Designing a minibinder against a bacterial transglycosylase SLT domain-containing protein

Target sequence: MDNRSGLDQIYPEELIAIAERYFLTLSGPPKADSLGFDKGNDFDAYIRGWTRYWNEVLGEKDPLDPDLVKALIATESGFNPKARPPGKNPRRARGLMQITSKTREILKDESGELRDFLVNVDDNELDDPNLNIAAGIRWLFRKKEIARSKIGSATGWRDAVAEFKDYDDDPQNPQMHKFDEYYKRLKK

Starting binder: SNEEKIEKIIKRIMKKLSKIIKLLDKLENSGDDDEESKEIVENIAFLLAIVAMEIKKLIRIIQQ

This is the structural model for those sequences.
Amino acid sequence: MDNRSGLDQIYPEELIAIAERYFLTLSGPPKADSLGFDKGNDFDAYIRGWTRYWNEVLGEKDPLDPDLVKALIATESGFNPKARPPGKNPRRARGLMQITSKTREILKDESGELRDFLVNVDDNELDDPNLNIAAGIRWLFRKKEIARSKIGSATGWRDAVAEFKDYDDDPQNPQMHKFDEYYKRLKK
Amino acid sequence: SNEEKIEKIIKRIMKKLSKIIKLLDKLENSGDDDEESKEIVENIAFLLAIVAMEIKKLIRIIQQ
Repeated sequence: MDNRSGLDQIYPEELIAIAERYFLTLSGPPKADSLGFDKGNDFDAYIRGWTRYWNEVLGEKDPLDPDLVKALIATESGFNPKARPPGKNPRRARGLMQITSKTREILKDESGELRDFLVNVDDNELDDPNLNIAAGIRWLFRKKEIARSKIGSATGWRDAVAEFKDYDDDPQNPQMHKFDEYYKRLKK
Repeated sequence: SNEEKIEKIIKRIMKKLSKIIKLLDKLENSGDDDEESKEIVENIAFLLAIVAMEIKKLIRIIQQ
């Protein structure tokens, strides 16, 4: 039986509706500092809203900081919603949080590693800032889980960022230093 | 089974509704503090969005 109604899947029309109805009036972080990027403040509402949504839905006791997500986006795409690595690989990373086709497939796989709270977006929808950030933050929470399985109770969100960037075995990678600089600047 | 999935979603809904009820009690007791009241209302609205999404998941299962 072909069943498209995944138990905990959220679809683009719901992601759009949630953002349109609930995100404009939210206050708080991330800090309105562009970090030197032309579009550095263009997506703060989505960062704020989706971080809050996933913190609540996933019941995280150590809440994800929206400033951390903003710093991550700065290092992943420089706030370019159409960012791509060079080349023509149709499965390459896309958009603000650099989500690959492989990650997108995991995010919607009912029998995969996520189990619950799946996000069903297509490759061509990852250029949309709202959809990319919704999916990317969900994936970052999975990366926190993976980091915790390796490190245990001392795991923090920086460990999740390292896992997200595939630098968990190279914490001195220059990209982690750029992330640290942006995050520190946002916390001032 | 679908019955286990439905029970899990209902449990999540009940948990969020319990939080909303506590926030409504807090709102009733906030008095004239406009900033506290605004924050409480904002939280209630956000939890209602989550509950609406959970109900939509139930509808999808029932309509299979």

All structures here are computed, as is every verdict on whether a change strengthens, weakens or maintains binding; nothing is measured.

What does R60→Q do in the binder's second helix? The mutant is a far poorer predicted binder. R60 forms a salt bridge with target E14, hydrogen-bonds to the backbone of Q9 and rests against Y11. Glutamine, shorter and uncharged, gives all this up and only grazes target L7, which probably explains the drop. The starting design remains the current lead.

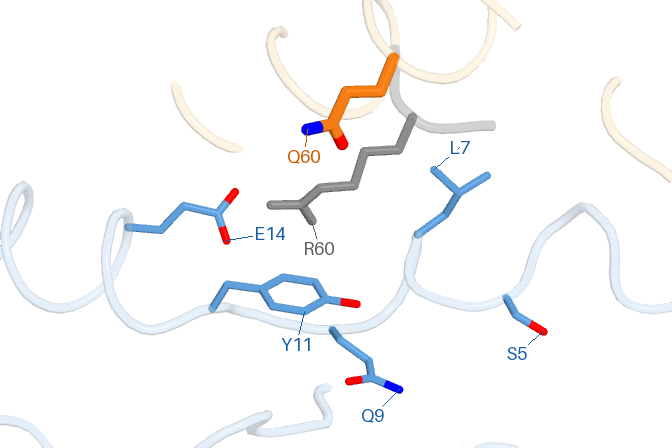
R60→Q near target Q9, Y11 and E14, with the old side chain gray, the new one orange and target residues blue. Dashes in these pictures mark polar contacts in a single prediction; only those that persist from model to model count as bonds in the text.

How does K19→L, in the first helix, compare? It is predicted to be harmless. The lysine's salt bridge with target E56 disappears and leucine hardly reaches that residue, so this charge pair seems dispensable. With no gain, the change is not kept.

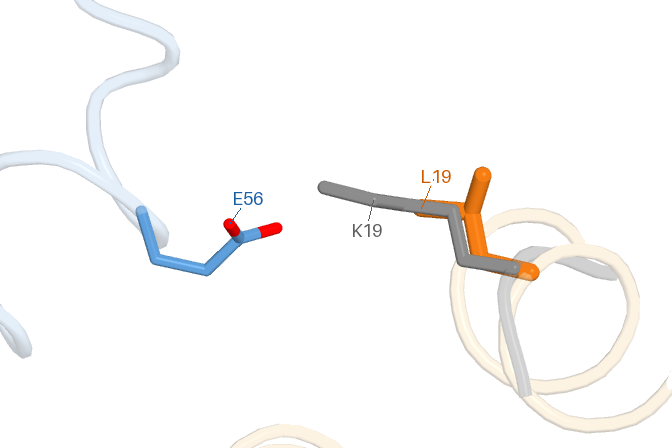
K19→L beside target E56.

What about F46→Y together with K56→R, both in the second helix? The modelled interaction gets much weaker. Arginine preserves the lysine's salt bridge with target E14. Tyrosine gains hydrogen bonds to the backbone of target R48 and G49 but loses the phenylalanine's packing against F23 and Y53. Neither change can be blamed separately from this mutant.

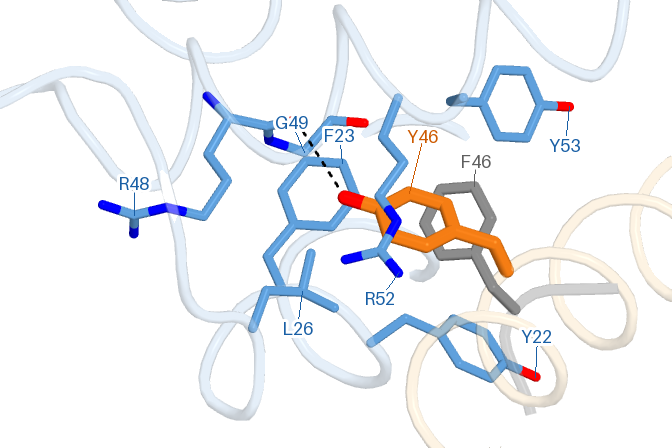
F46→Y among target F23, L26, R48, G49, R52 and Y53.

Does M53→R suit the same helix? The predicted effect is negative. Arginine retains the methionine's packing on target I10 and E14, adding a salt bridge to E14 and a hydrogen bond to the Q9 backbone. However, binder K8 and R12 lose their salt bridges to target D116 and D8. Those losses, or the cost of placing a charge against nonpolar I10, may outweigh the new bonds.

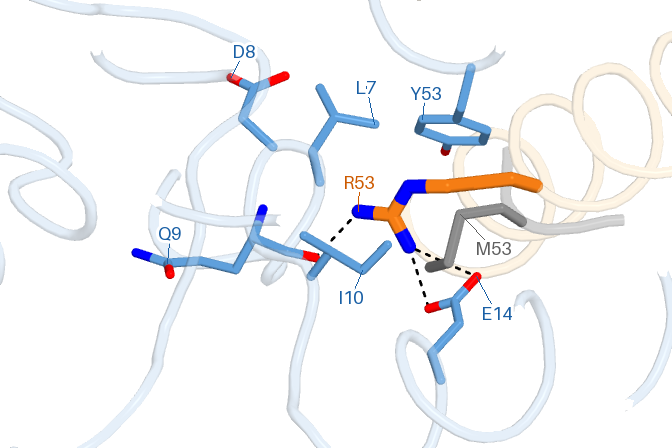
M53→R near target Q9, I10 and E14.

What happens with F46→Y alone? It is predicted to be harmful, though less so than when paired with K56→R. The ring still packs on target F23, L26, R52 and Y53, and now hydrogen-bonds to the backbone of G49 and Y53. The contacts do not explain the decline; perhaps burying a hydroxyl in this largely nonpolar patch costs more than its bonds return.

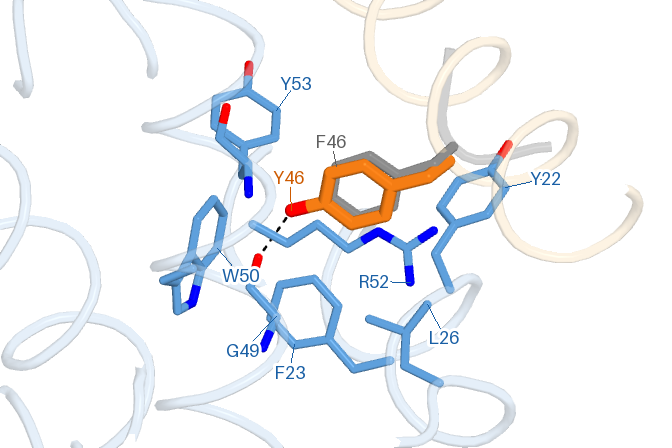
F46→Y with target F23, L26, G49, R52 and Y53.

How do K16→H in the first helix and E42→D and I62→L in the second fare together? The modelled interaction gets stronger, and this mutant becomes the current lead. Histidine still packs against and hydrogen-bonds to target E56, without the lysine's salt bridge. The shorter aspartate gives up packing on target L26 and a salt bridge with R52. Position 62 has no stable contact before or after. These contacts offer no clear reason for the gain, and no single change can take the credit.

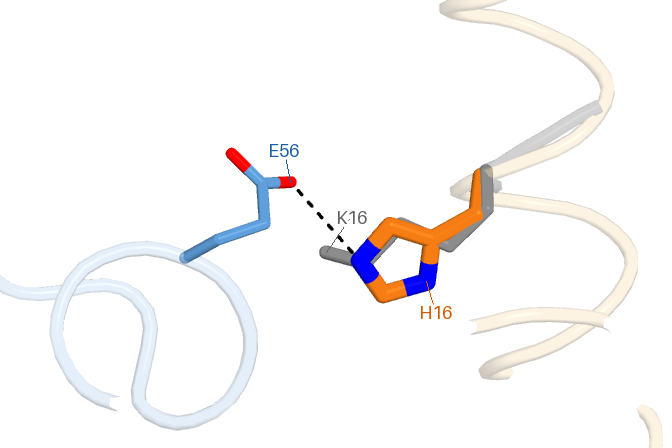
K16→H beside target E56.

What comes of adding A52→D in the second helix? The mutant is a better predicted binder and takes over as the current lead. Alanine makes no lasting contact, whereas aspartate packs against target I18 and Y22 and hydrogen-bonds to Y22. Binder M53 also reaches I18, and binder I6 and I9 settle on target L7. The benefit plausibly comes from engaging an unused stretch of target helix with a side chain that can accept a hydrogen bond from tyrosine.

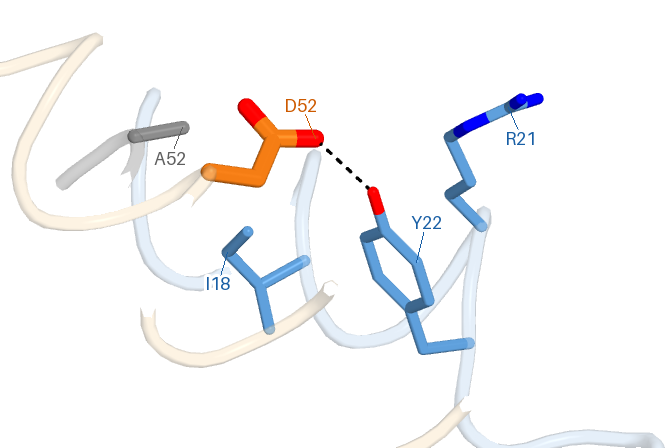
A52→D near target I18, R21 and Y22.

Can the second helix accommodate M53→Q with I61→A? The predicted effect is strongly negative. Methionine lies against target I10, E14, I18, W50 and Y53; polar glutamine hydrogen-bonds to E14 but leaves I18, W50 and Y53. Alanine keeps the isoleucine's contact with target L7 but not S5, and binder D52 loses its hydrogen bond to Y22. Together with M53→R, this suggests that position 53 prefers a nonpolar side chain, although I61→A may contribute.

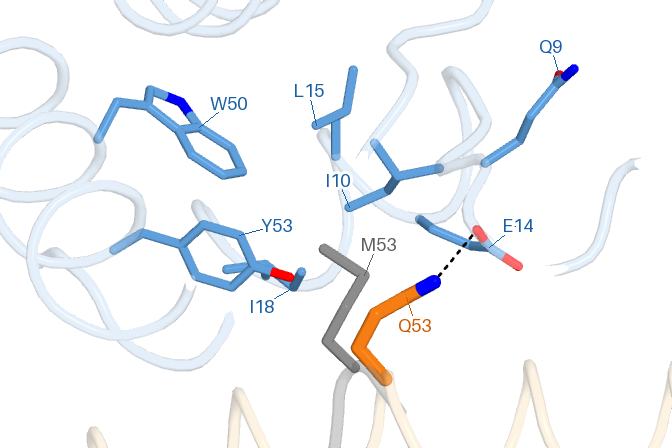
M53→Q among target I10, E14, I18, W50 and Y53.

And R60→W? The modelled interaction gets far weaker, and no reliable bound arrangement emerges. In the current lead, R60 hydrogen-bonds to the backbone of target R4, G6 and Q9 while pairing with E14. Tryptophan is large but uncharged, and presumably cannot replace the arginine's fan of hydrogen-bond donors.

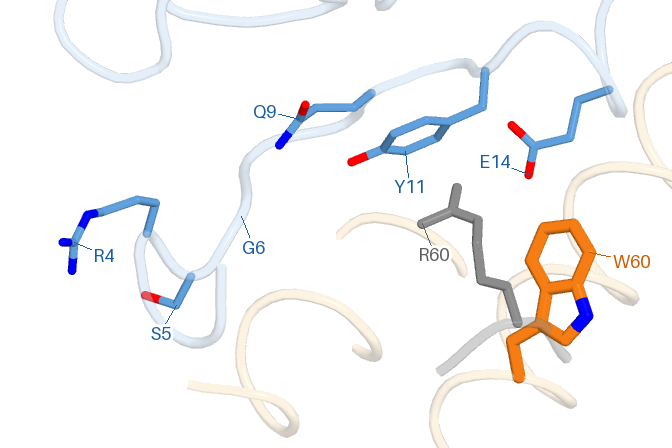
R60→W near target R4, G6, Q9, Y11 and E14.

What follows from A49→V with R60→I, both in the second helix? This is a much poorer predicted binder. Valine packs on target Y22 as alanine does, but isoleucine holds none of the arginine's contacts. The binder shifts, and its N2, K5 and I6 come off target L7. Given the other replacements at position 60, losing arginine is the likelier cause.

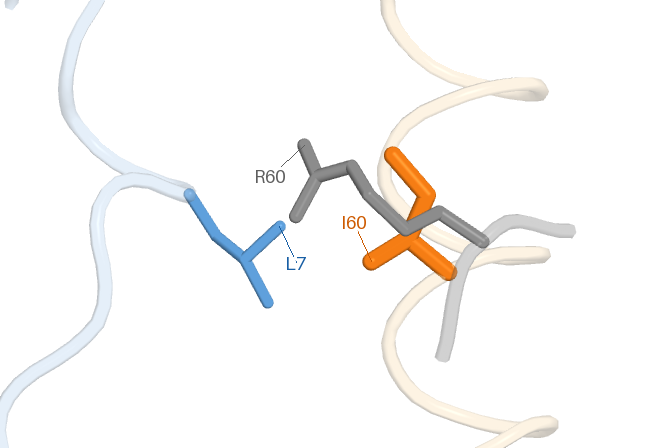
R60→I near target L7, with the old binder superimposed on the new pose.

Where does F46→I with I61→G lead? The pair is predicted to be helpful, and the mutant is now the current lead. Isoleucine keeps the packing on target L26 and R52 but lets go of Y53, while glycine leaves S5 and scarcely meets L7. Nearby, binder K38 and D42 gain hydrogen bonds to the backbone of target T25 and S27. A smaller nonpolar residue at 46 may let the helix sit closer to that loop, though the two changes are not tested apart.

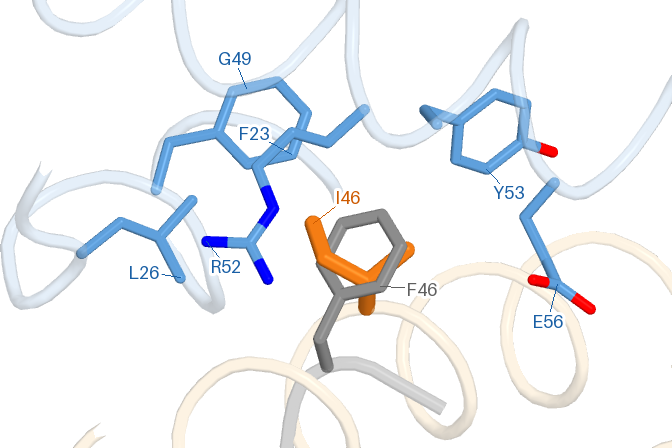
F46→I among target F23, L26, R52 and Y53.

Does K38→H, earlier in the second helix, make a difference? The predicted effect is neutral. The hydrogen bond to the target's T25 backbone goes, while binder E39 picks up a salt bridge with target R52. The lysine's bond appears either minor or compensated, and the current lead stands.

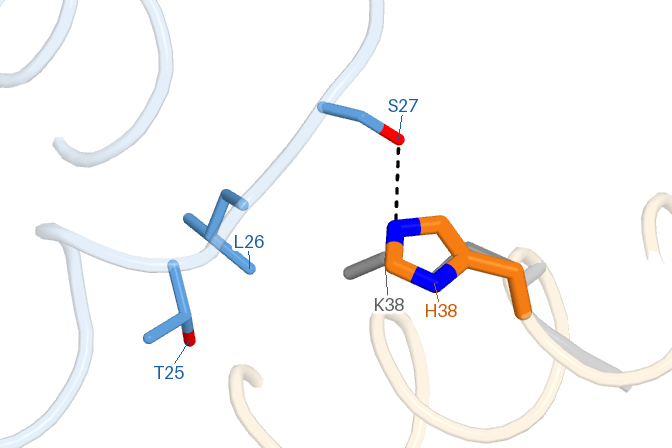
K38→H near target T25, L26 and S27.

What if A49→Y is combined with K56→R? The modelled interaction gets weaker. Tyrosine extends the alanine's contacts with target Y22 and Y53 to I18, F23 and L26, and bonds to the G49 backbone. Yet binder L48 leaves Y22, and D42 loses a salt bridge with target R52. Arginine still packs on target E14 but lies close to the like-charged R21. Crowding, repulsion or both could be responsible.

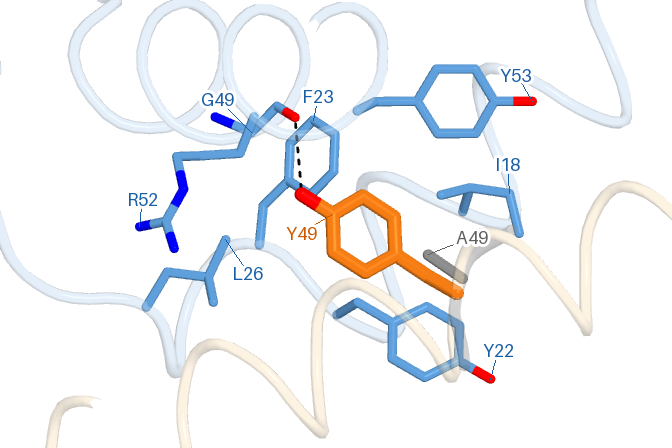
A49→Y among target I18, Y22, F23, L26, G49 and Y53.

How does the binder respond to I9→E in the first helix plus K57→P and R60→Y in the second? The combination is predicted to be very harmful, leaving no dependable bound structure. In the current lead, I9 packs on target L7, K57 packs on I10, and R60 ties the loop backbone to E14. A charge beside leucine, a proline within a helix and the loss of arginine are each plausible causes.

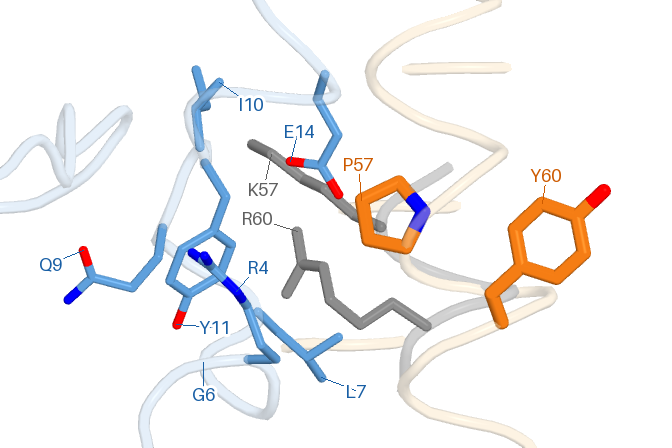
R60→Y and K57→P near target Q9, I10, Y11 and E14, with the mutant superimposed on the earlier design's pose.

What does L48→M do in the second helix? Predicted binding is essentially unchanged. Both side chains lie against target Y22, which seems to accept either nonpolar partner. Leucine stays.

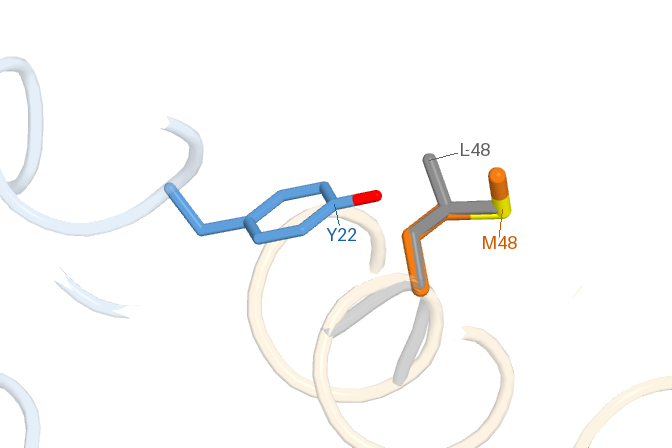
L48→M beside target Y22.

And the neighbouring L47→I? It is predicted to be harmless. Isoleucine packs on target E56 as leucine does, so the different branching appears to matter little. The current lead is retained.

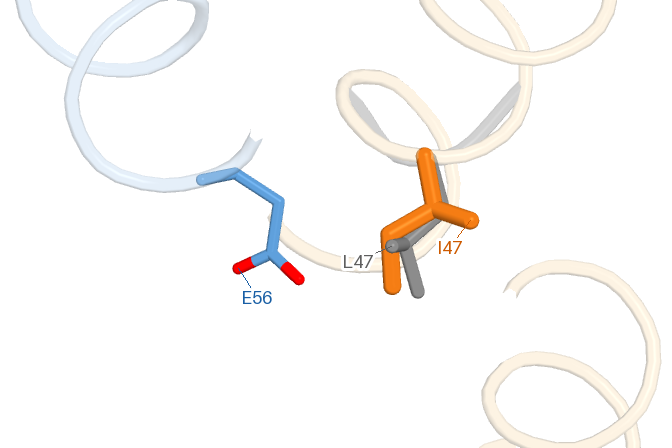
L47→I beside target E56.

What about I9→L and H16→Q in the first helix, with I50→A in the second? The modelled interaction stays about as strong. Leucine keeps the contact with target L7, glutamine drops away from E56, and alanine gives up most of the isoleucine's packing on Y53, E56 and V57. New contacts may compensate: binder I46 reaches target E56, and binder K8 and E39 form salt bridges with D116 and R52. These changes are not kept.

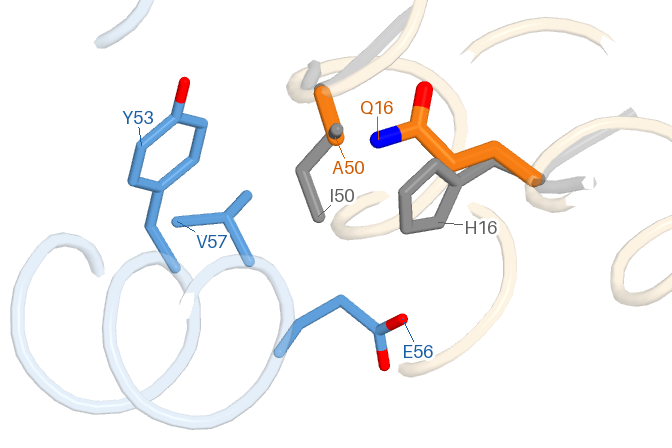
I50→A and H16→Q near target Y53, E56 and V57.

The best design overall carries K16→H, E42→D, F46→I, A52→D, I61→G and I62→L. It is a far better predicted binder than the starting design, and its interface is modelled with confidence.

Final binder: SNEEKIEKIIKRIMKHLSKIIKLLDKLENSGDDDEESKEIVDNIAILLAIVDMEIKKLIRGLQQ

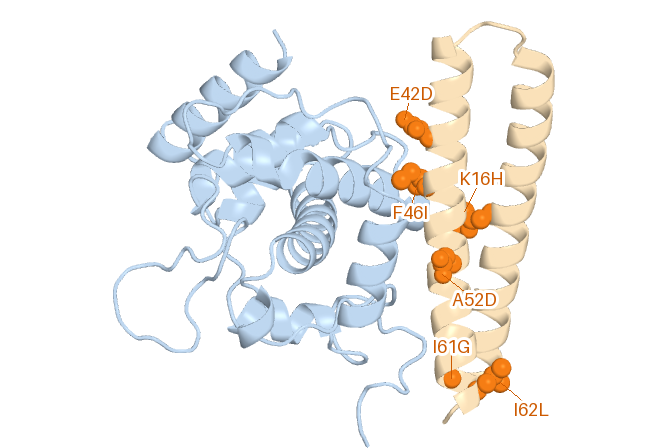
The final complex, with the target pale blue, the binder pale orange and side chains that differ from the start shown as orange spheres.

So what does this target want from a binder? The predictions most clearly favor arginine at binder position 60, bonding to the backbone of target R4, G6 and Q9 and pairing with E14; every mutant lacking it fares much worse. They favor nonpolar methionine at 53, against target I10, I18 and Y53, and aspartate at 52 to hydrogen-bond with Y22. Position 46 appears to need a nonpolar side chain against target L26 and R52, and the best design pairs isoleucine there with glycine at 61. Binder positions 19, 38, 47 and 48 tolerate the changes tried, as do 9, 16 and 50 when changed together to leucine, glutamine and alanine.

The predictions argue against tyrosine at 46 and a charged or polar residue at 53. Less certainly, since they appear only in combinations, they disfavor tyrosine at 49, arginine at 56, proline at 57 and glutamate at 9. Extra hydrogen bonds or salt bridges do not by themselves make a better predicted binder, especially where they bring polar groups into the target's nonpolar patches.